User: The target is a DUF4136 domain-containing protein from Rhodospirillales: MIKRFLSLGAAALATLVSGCGDGPSTVPGTYRSPATWSSFIYATSSGPLLLDLRGDPFGGGAATLARAVSTAVAGAVPGRPFQVTLDPASAAQAKYRIVMILGAAAGADERAACAGGAKGGSAPVGQGRLEVVASFCEGDAPLSSSRGWVARLDGPDDRRFGLLIGQLARDLIGQPP

The starting design is this minibinder: DWERRKREVLEYLRRKMEEELKKNGPNSDKYIIFLSFYEDFERVETEEDFEELLRALARFLSD

How does it sit?

Model: The structures and binding outcomes here are all predictions, with no experiments behind them. The binder docks through its second and third helices. On helix 2, Ile33 lies against the target's Tyr42 and Ser45, while Ser36 and Asp40 hydrogen-bond to the target's Ser38. Helix 3 runs past the target's Pro34 and Ala35 toward its Glu138. This design is the first reference, and each step mutates the reference, replacing it only on a predicted improvement.

User: The binder's Asp49 rests on the target's Pro34. Does aspartate 49 to serine improve predicted binding?

Model: No, it's roughly neutral, so the reference stays. Serine still touches Pro34, suggesting that this contact needs no charge.

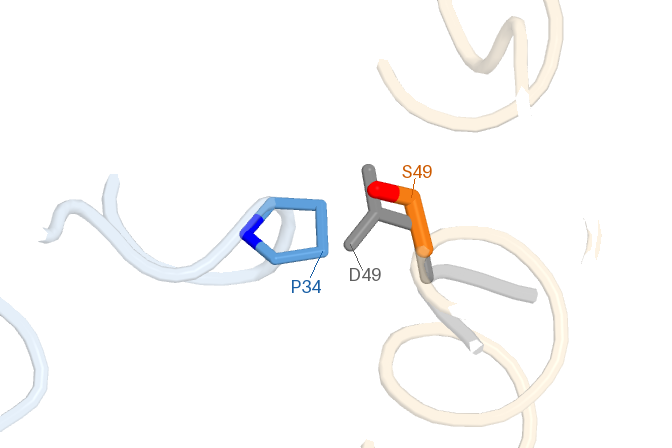
Aspartate 49 to serine beside Pro34, with the old side chain gray, the new one orange and the target blue. Each close-up shows one of several predicted models, with close polar atoms joined by dashes; the description keeps to bonds found in a majority of the models.

User: Asp40 hydrogen-bonds to the backbone and side chain of the target's Ser38. Glu52 bonds to the target's Tyr31 and Ser33 and touches Pro34. What would you anticipate from aspartate 40 to leucine with glutamate 52 to histidine?

Model: A steep predicted decline, with no reliable docking. Both carboxylates disappear, and either loss could be responsible.

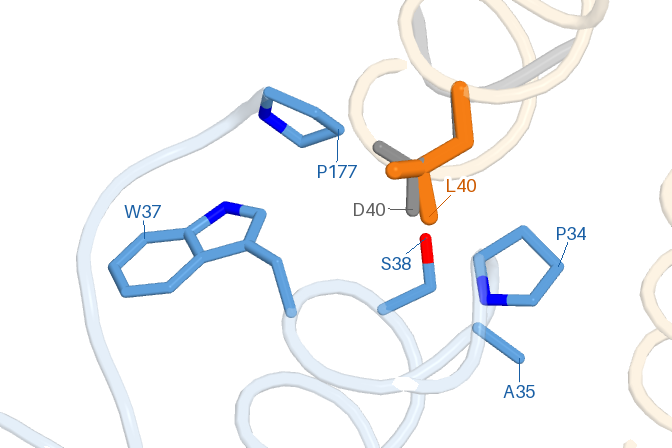
Aspartate 40 to leucine, overlaid on the reference pose, near the target's Trp37 and Ser38.

User: Ile33 lies against the target's Tyr42 and Ser45. Isoleucine 33 to histidine, plus aspartate 40 to tyrosine at the Ser38 contact: gain, loss or wash?

Model: A large predicted loss, and the complex is uncertain. Rings may fit poorly here, but the two effects can't be separated.

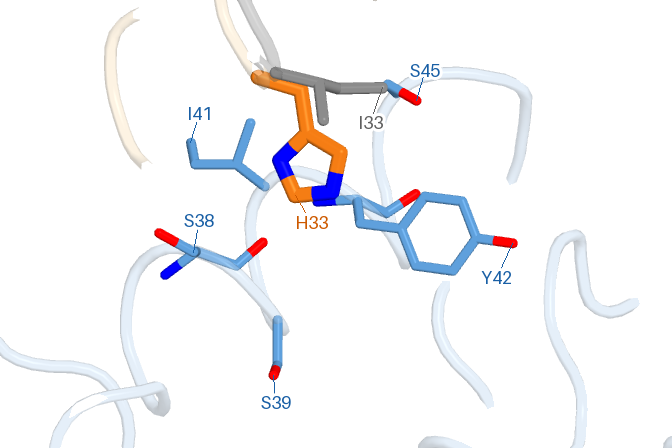
Isoleucine 33 to histidine, overlaid on the reference pose, by the target's Ile41, Tyr42 and Ser45.

User: At that same Tyr42 contact, does isoleucine 33 to serine alone lose or gain affinity?

Model: It is predicted to lose a great deal, with no dependable pose. A small polar side chain probably can't replace hydrocarbon against the aromatic ring.

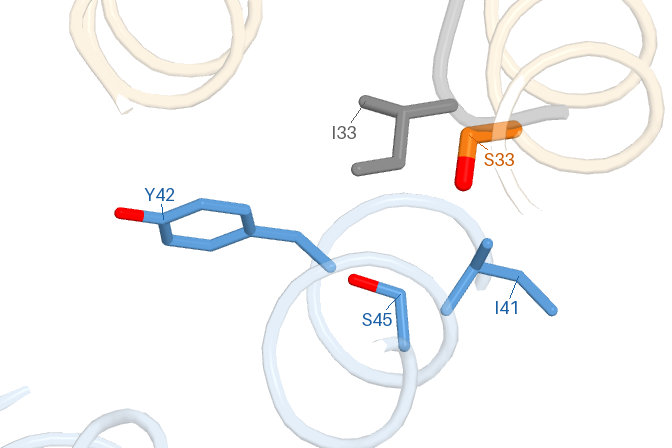
Isoleucine 33 to serine near the target's Ile41, Tyr42 and Ser45.

User: Ser36 hydrogen-bonds to the target's Ser38 and also touches its Ile41. Does serine 36 to alanine, with isoleucine 33 to valine beside Tyr42, make a stronger binder?

Model: Yes, much stronger in the prediction, and this becomes the reference. Val33 meets the target's Ile41 and Tyr42, and Ala36 sits against Ser38 and Ile41. Ser36's hydrogen bonds go, as does the one from the binder's Phe37 backbone. Compact nonpolar groups may let the helix seat better, though neither mutation can take the credit alone.

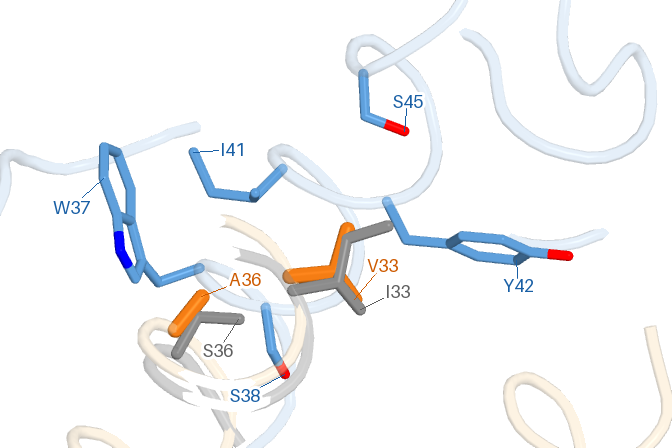
Serine 36 to alanine and isoleucine 33 to valine, with the target's Ser38, Ile41 and Tyr42.

User: Glu39 touches the target's Pro177. Would you expect glutamate 39 to methionine to loosen the hold?

Model: Yes, the predicted hold loosens sharply. Methionine reaches both Pro176 and Pro177 on the target, so the contacts don't explain the decline.

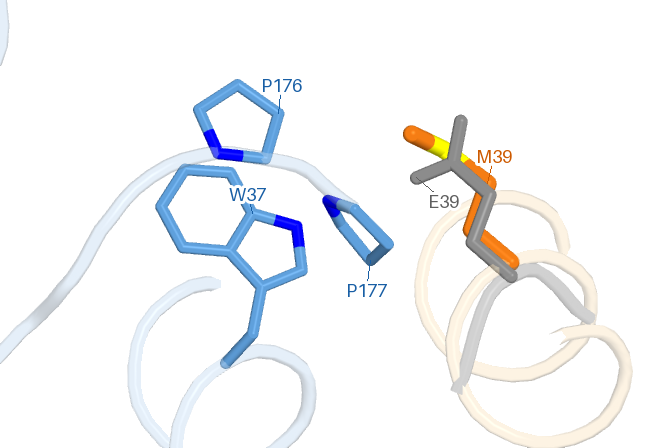
Glutamate 39 to methionine by the target's Trp37, Pro176 and Pro177.

User: Leu53 rests on the target's Ala35. Does leucine 53 to tyrosine improve binding?

Model: No, predicted binding is far worse, and no convincing complex emerges. The ring may be too bulky so close to the target's loop.

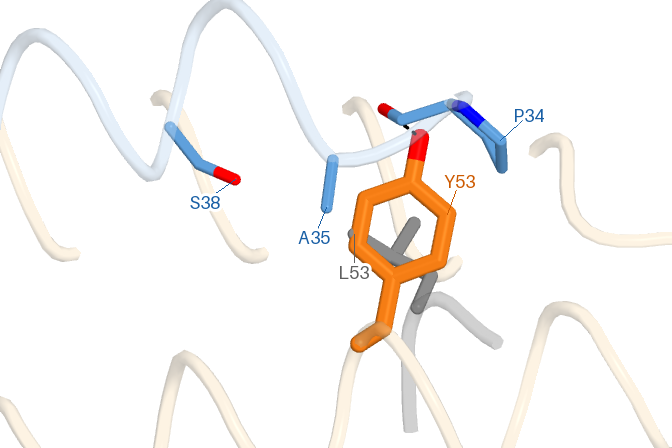
Leucine 53 to tyrosine near the target's Pro34, Ala35 and Ser38.

User: Asp49 touches the target's Pro34, and Ala56 only grazes its Ala35. What would you anticipate from aspartate 49 to glutamine with alanine 56 to arginine?

Model: A predicted decline. Gln49 keeps the Pro34 contact, while Arg56 leans on Ala35 and forms a salt bridge with the target's Glu138. Those contacts look favorable and leave the result unexplained.

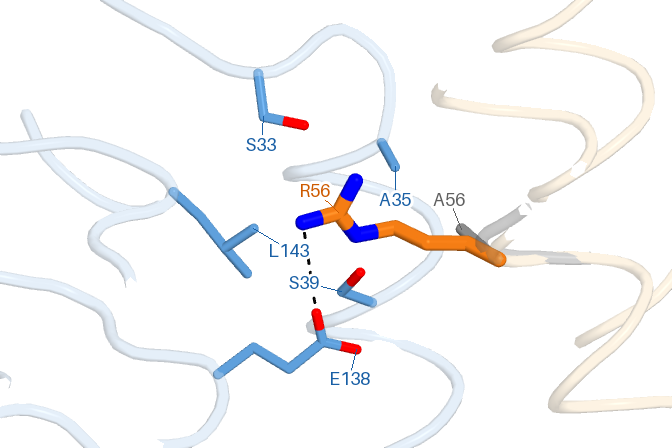
Alanine 56 to arginine, with the target's Ala35, Glu138 and Leu143.

User: Asp63 touches and hydrogen-bonds to the target's Tyr42. Aspartate 63 to glutamate, plus leucine 53 to asparagine over Ala35: gain, loss or wash?

Model: A heavy predicted loss. Glu63 preserves the Tyr42 contacts, Asn53 touches the target's Pro34 and bonds to the Ala35 backbone, and the binder's Asp40 settles against Ser38. Burying a polar amide may cost more than its bond returns, though the longer Glu63 could also contribute.

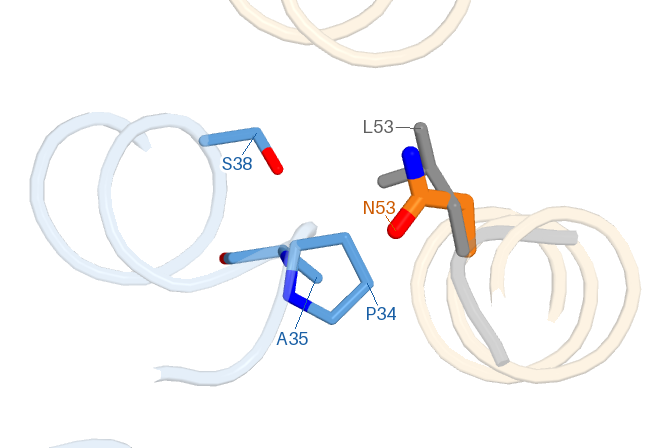
Leucine 53 to asparagine beside the target's Pro34 and Ala35.

User: Back at the contact with the target's Pro177, does glutamate 39 to valine lose or gain affinity?

Model: It loses a lot of predicted affinity. Valine still touches Pro177, the binder's Ala36 backbone gains a bond to Ser38, and its Arg59 lies against Glu138. None of that explains the loss, but with methionine also faring badly, position 39 may need a polar or charged group.

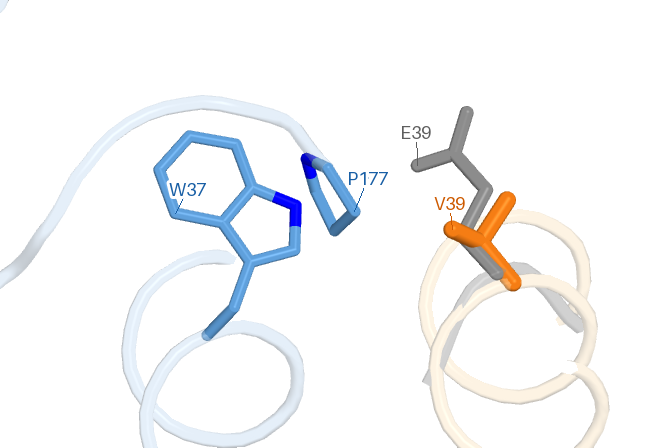
Glutamate 39 to valine by the target's Trp37 and Pro177.

User: Glu52 bonds to the target's Tyr31 and Ser33, and Leu53 covers its Ala35. Does glutamate 52 to lysine with leucine 53 to alanine make a stronger binder?

Model: No, a far weaker one is predicted. Lys52 touches the target's Pro34 but loses the hydrogen bonds, and Ala53 only brushes Pro34. Both losses plausibly matter, despite the binder's Asp40 nestling against Ser38.

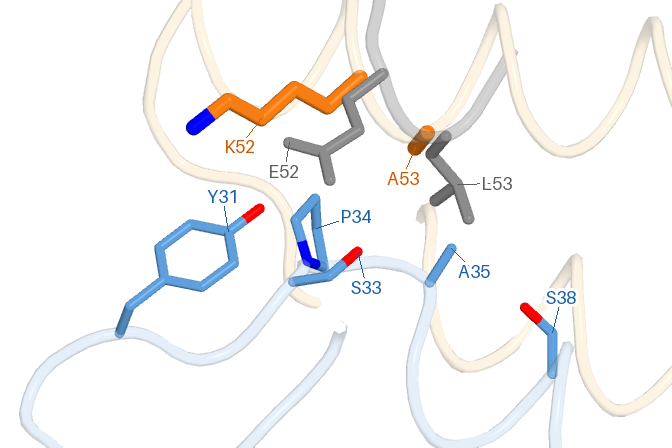
Glutamate 52 to lysine and leucine 53 to alanine, with the target's Tyr31, Ser33, Pro34 and Ala35.

User: Asp40 has its bonds to the target's Ser38. Would you expect aspartate 40 to phenylalanine to loosen the hold?

Model: Yes, drastically in the prediction, which finds no trustworthy pose. This mutation stands alone, so it implicates position 40 directly. The ring adds bulk and can't accept those hydrogen bonds, which probably explains the result.

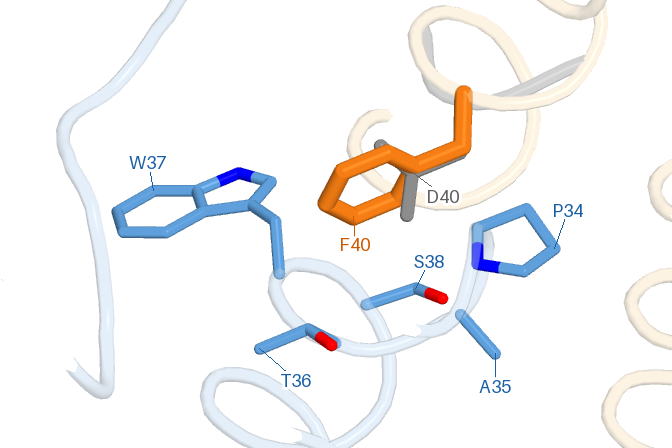
Aspartate 40 to phenylalanine, overlaid on the reference pose, near the target's Ala35, Trp37 and Ser38.

User: Ile32 skims the target's Ile41, and Ala36 sits against its Ser38 and Ile41. Does isoleucine 32 to phenylalanine with alanine 36 to methionine improve binding?

Model: No, predicted binding is much worse and the docking is uncertain. Either larger side chain could push the helix away.

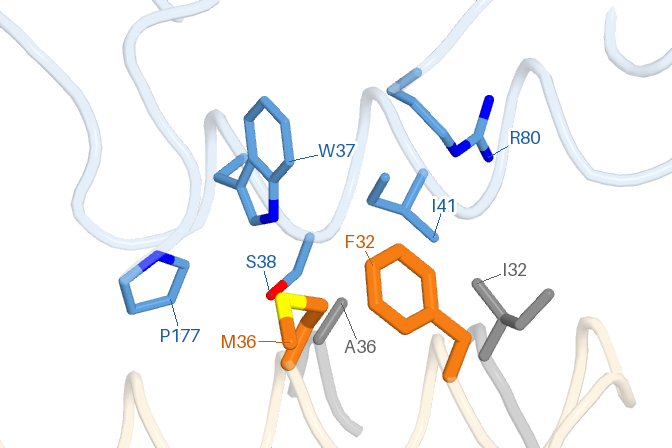
Alanine 36 to methionine and isoleucine 32 to phenylalanine, with the target's Trp37, Ser38 and Ile41.

User: What would you anticipate from alanine 36 to histidine alone, against that same Ser38 and Ile41?

Model: A large predicted decline, with no settled pose. The space seems to admit little more than alanine or serine.

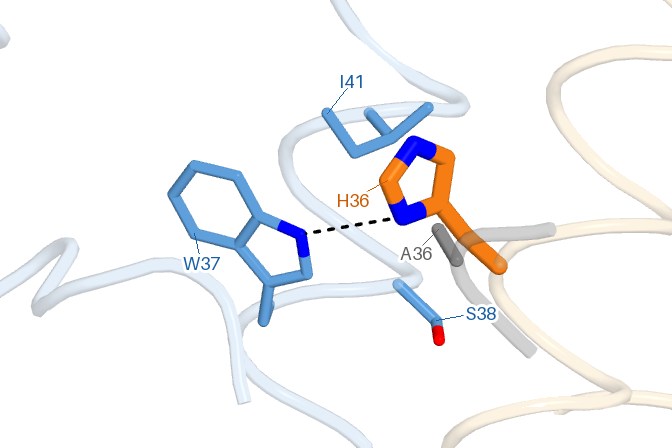
Alanine 36 to histidine by the target's Trp37, Ser38 and Ile41.

User: Glu52 reaches the target's Tyr31 and Ser33, with Leu53 on its Ala35. Glutamate 52 to aspartate plus leucine 53 to arginine: gain, loss or wash?

Model: A severe predicted loss, without a reliable complex. Aspartate may be too short to reach those partners, and arginine brings length and charge to a nonpolar contact. Either could be enough.

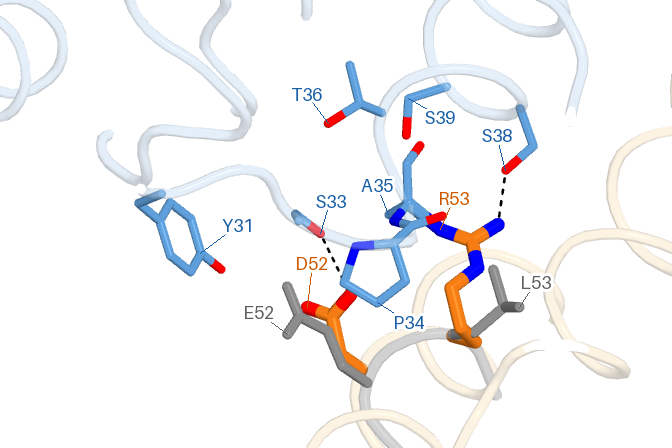
Leucine 53 to arginine and glutamate 52 to aspartate, with the target's Tyr31, Ser33, Pro34 and Ala35.

User: Ala36 and Asp40 both meet the target's Ser38. Does alanine 36 to tryptophan with aspartate 40 to glutamine lose or gain affinity?

Model: Predicted affinity falls steeply, and the placement is unresolved. Crowding at 36 would match the histidine result, so this says little about glutamine itself.

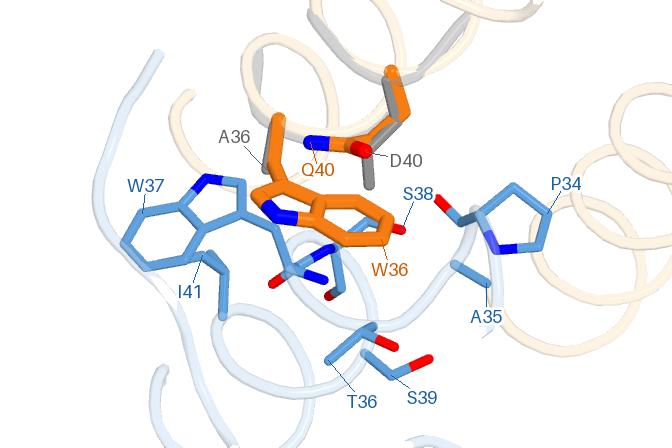
Alanine 36 to tryptophan and aspartate 40 to glutamine, overlaid on the reference pose, near the target's Trp37, Ser38 and Ile41.

User: Asp29 touches the target's Ser45, and Val33 its Ile41 and Tyr42. Does aspartate 29 to glutamate with valine 33 to alanine make a stronger binder?

Model: No, it is predicted to be much weaker. Glu29 keeps Ser45, but Ala33 loses Tyr42 and scarcely reaches Ile41. That lost packing is the likelier cause, echoing serine at 33.

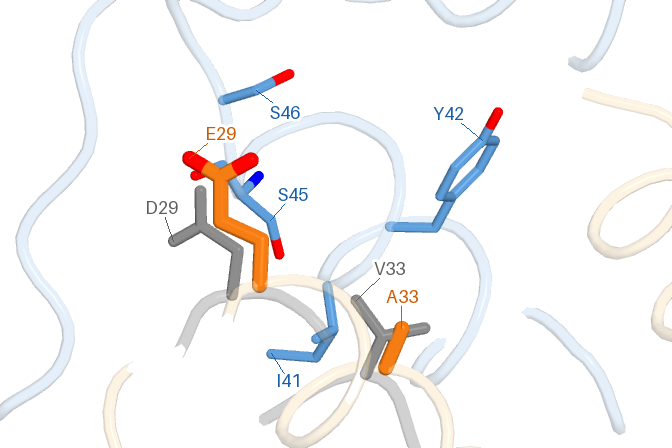
Aspartate 29 to glutamate and valine 33 to alanine, with the target's Ile41, Tyr42 and Ser45.

User: Arg59 forms a salt bridge with the target's Glu138 and lies near its Lys95. Would you expect arginine 59 to isoleucine to loosen the hold?

Model: No, the predicted hold tightens greatly, making this the reference. Ile59 lies against Glu138, and the binder's Asp63 gains a hydrogen bond to the target's Gln93. Removing a positive charge beside Lys95 probably helps outweigh the lost salt bridge.

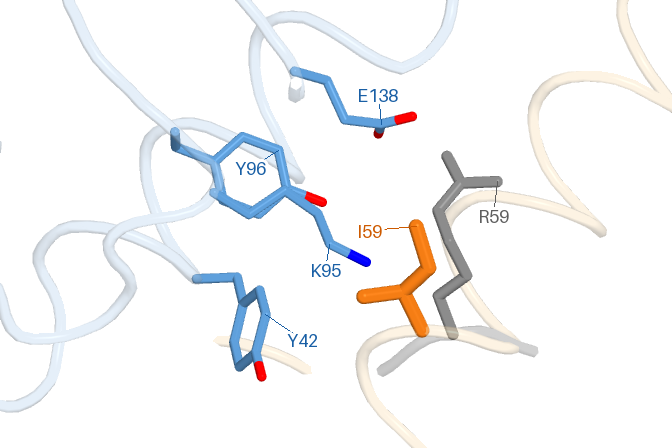
Arginine 59 to isoleucine, with the target's Tyr42, Lys95 and Glu138.

User: Arg43 touches the target's Pro177, and Leu53 its Ala35. Does arginine 43 to alanine with leucine 53 to valine improve binding?

Model: Yes, predicted binding improves, and both mutations are kept. Ala43 still touches Pro177, while Val53 covers Pro34 as well as Ala35. The binder's Glu39 gains a hydrogen bond to the target's Trp37, and Asp40 presses against Ser38. Shorter side chains may permit a closer fit, but their separate contributions are unknown.

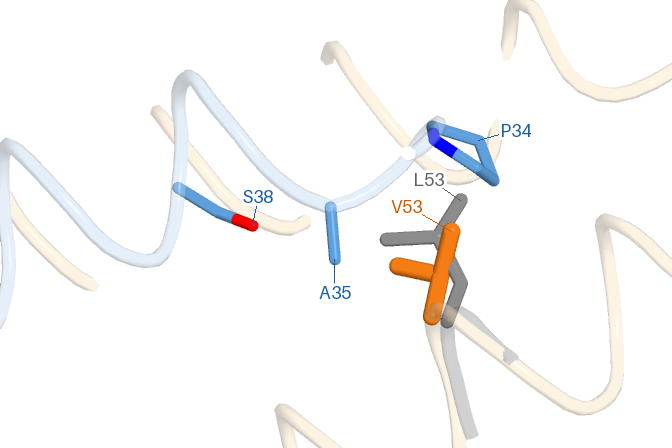
Leucine 53 to valine beside the target's Pro34, Ala35 and Ser38.

User: Which design is best overall, and what does this target want?

Model: The latest reference, carrying Val33, Ala36, Ala43, Val53 and Ile59, has a confidently modelled interface and is predicted to bind far better than the start.

Its sequence is: DWERRKREVLEYLRRKMEEELKKNGPNSDKYIVFLAFYEDFEAVETEEDFEEVLRALAIFLSD

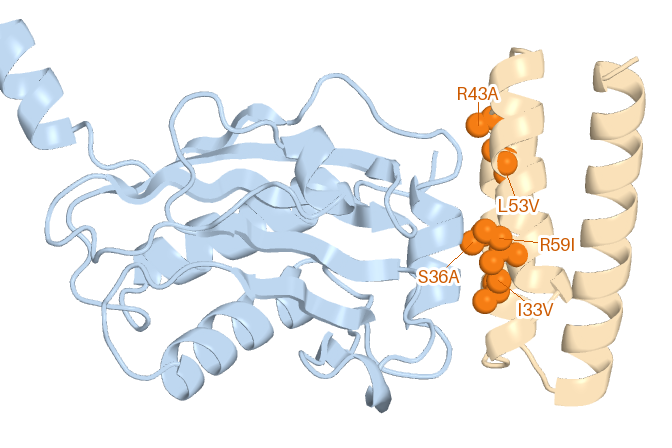
The final complex, with the target pale blue, the binder pale orange and side chains that differ from the start as orange spheres.

The predictions favor compact nonpolar side chains in a close fit: valine at binder position 33 against the target's Ile41 and Tyr42, alanine at 36 against Ser38 and Ile41, and valine at 53 over Pro34 and Ala35. At 59 they prefer isoleucine to arginine beside the target's Lys95, and in the final model the binder's Arg55 pairs with Glu138.

They also favor keeping the binder's acidic hydrogen-bonding groups: Asp40 for the target's Ser38, Glu39 for Trp37 and, less certainly because it never changes alone, Glu52 for Ser33. The binder's Phe60 and Asp63 lie against Tyr42, though their importance isn't isolated. Position 49 tolerates serine, and 43 accepts alanine alongside Val53.

The predictions argue against bulk at 36, rings at 40 or 53, nonpolar replacements at 39, and polar or alanine-sized residues at 33 and 53.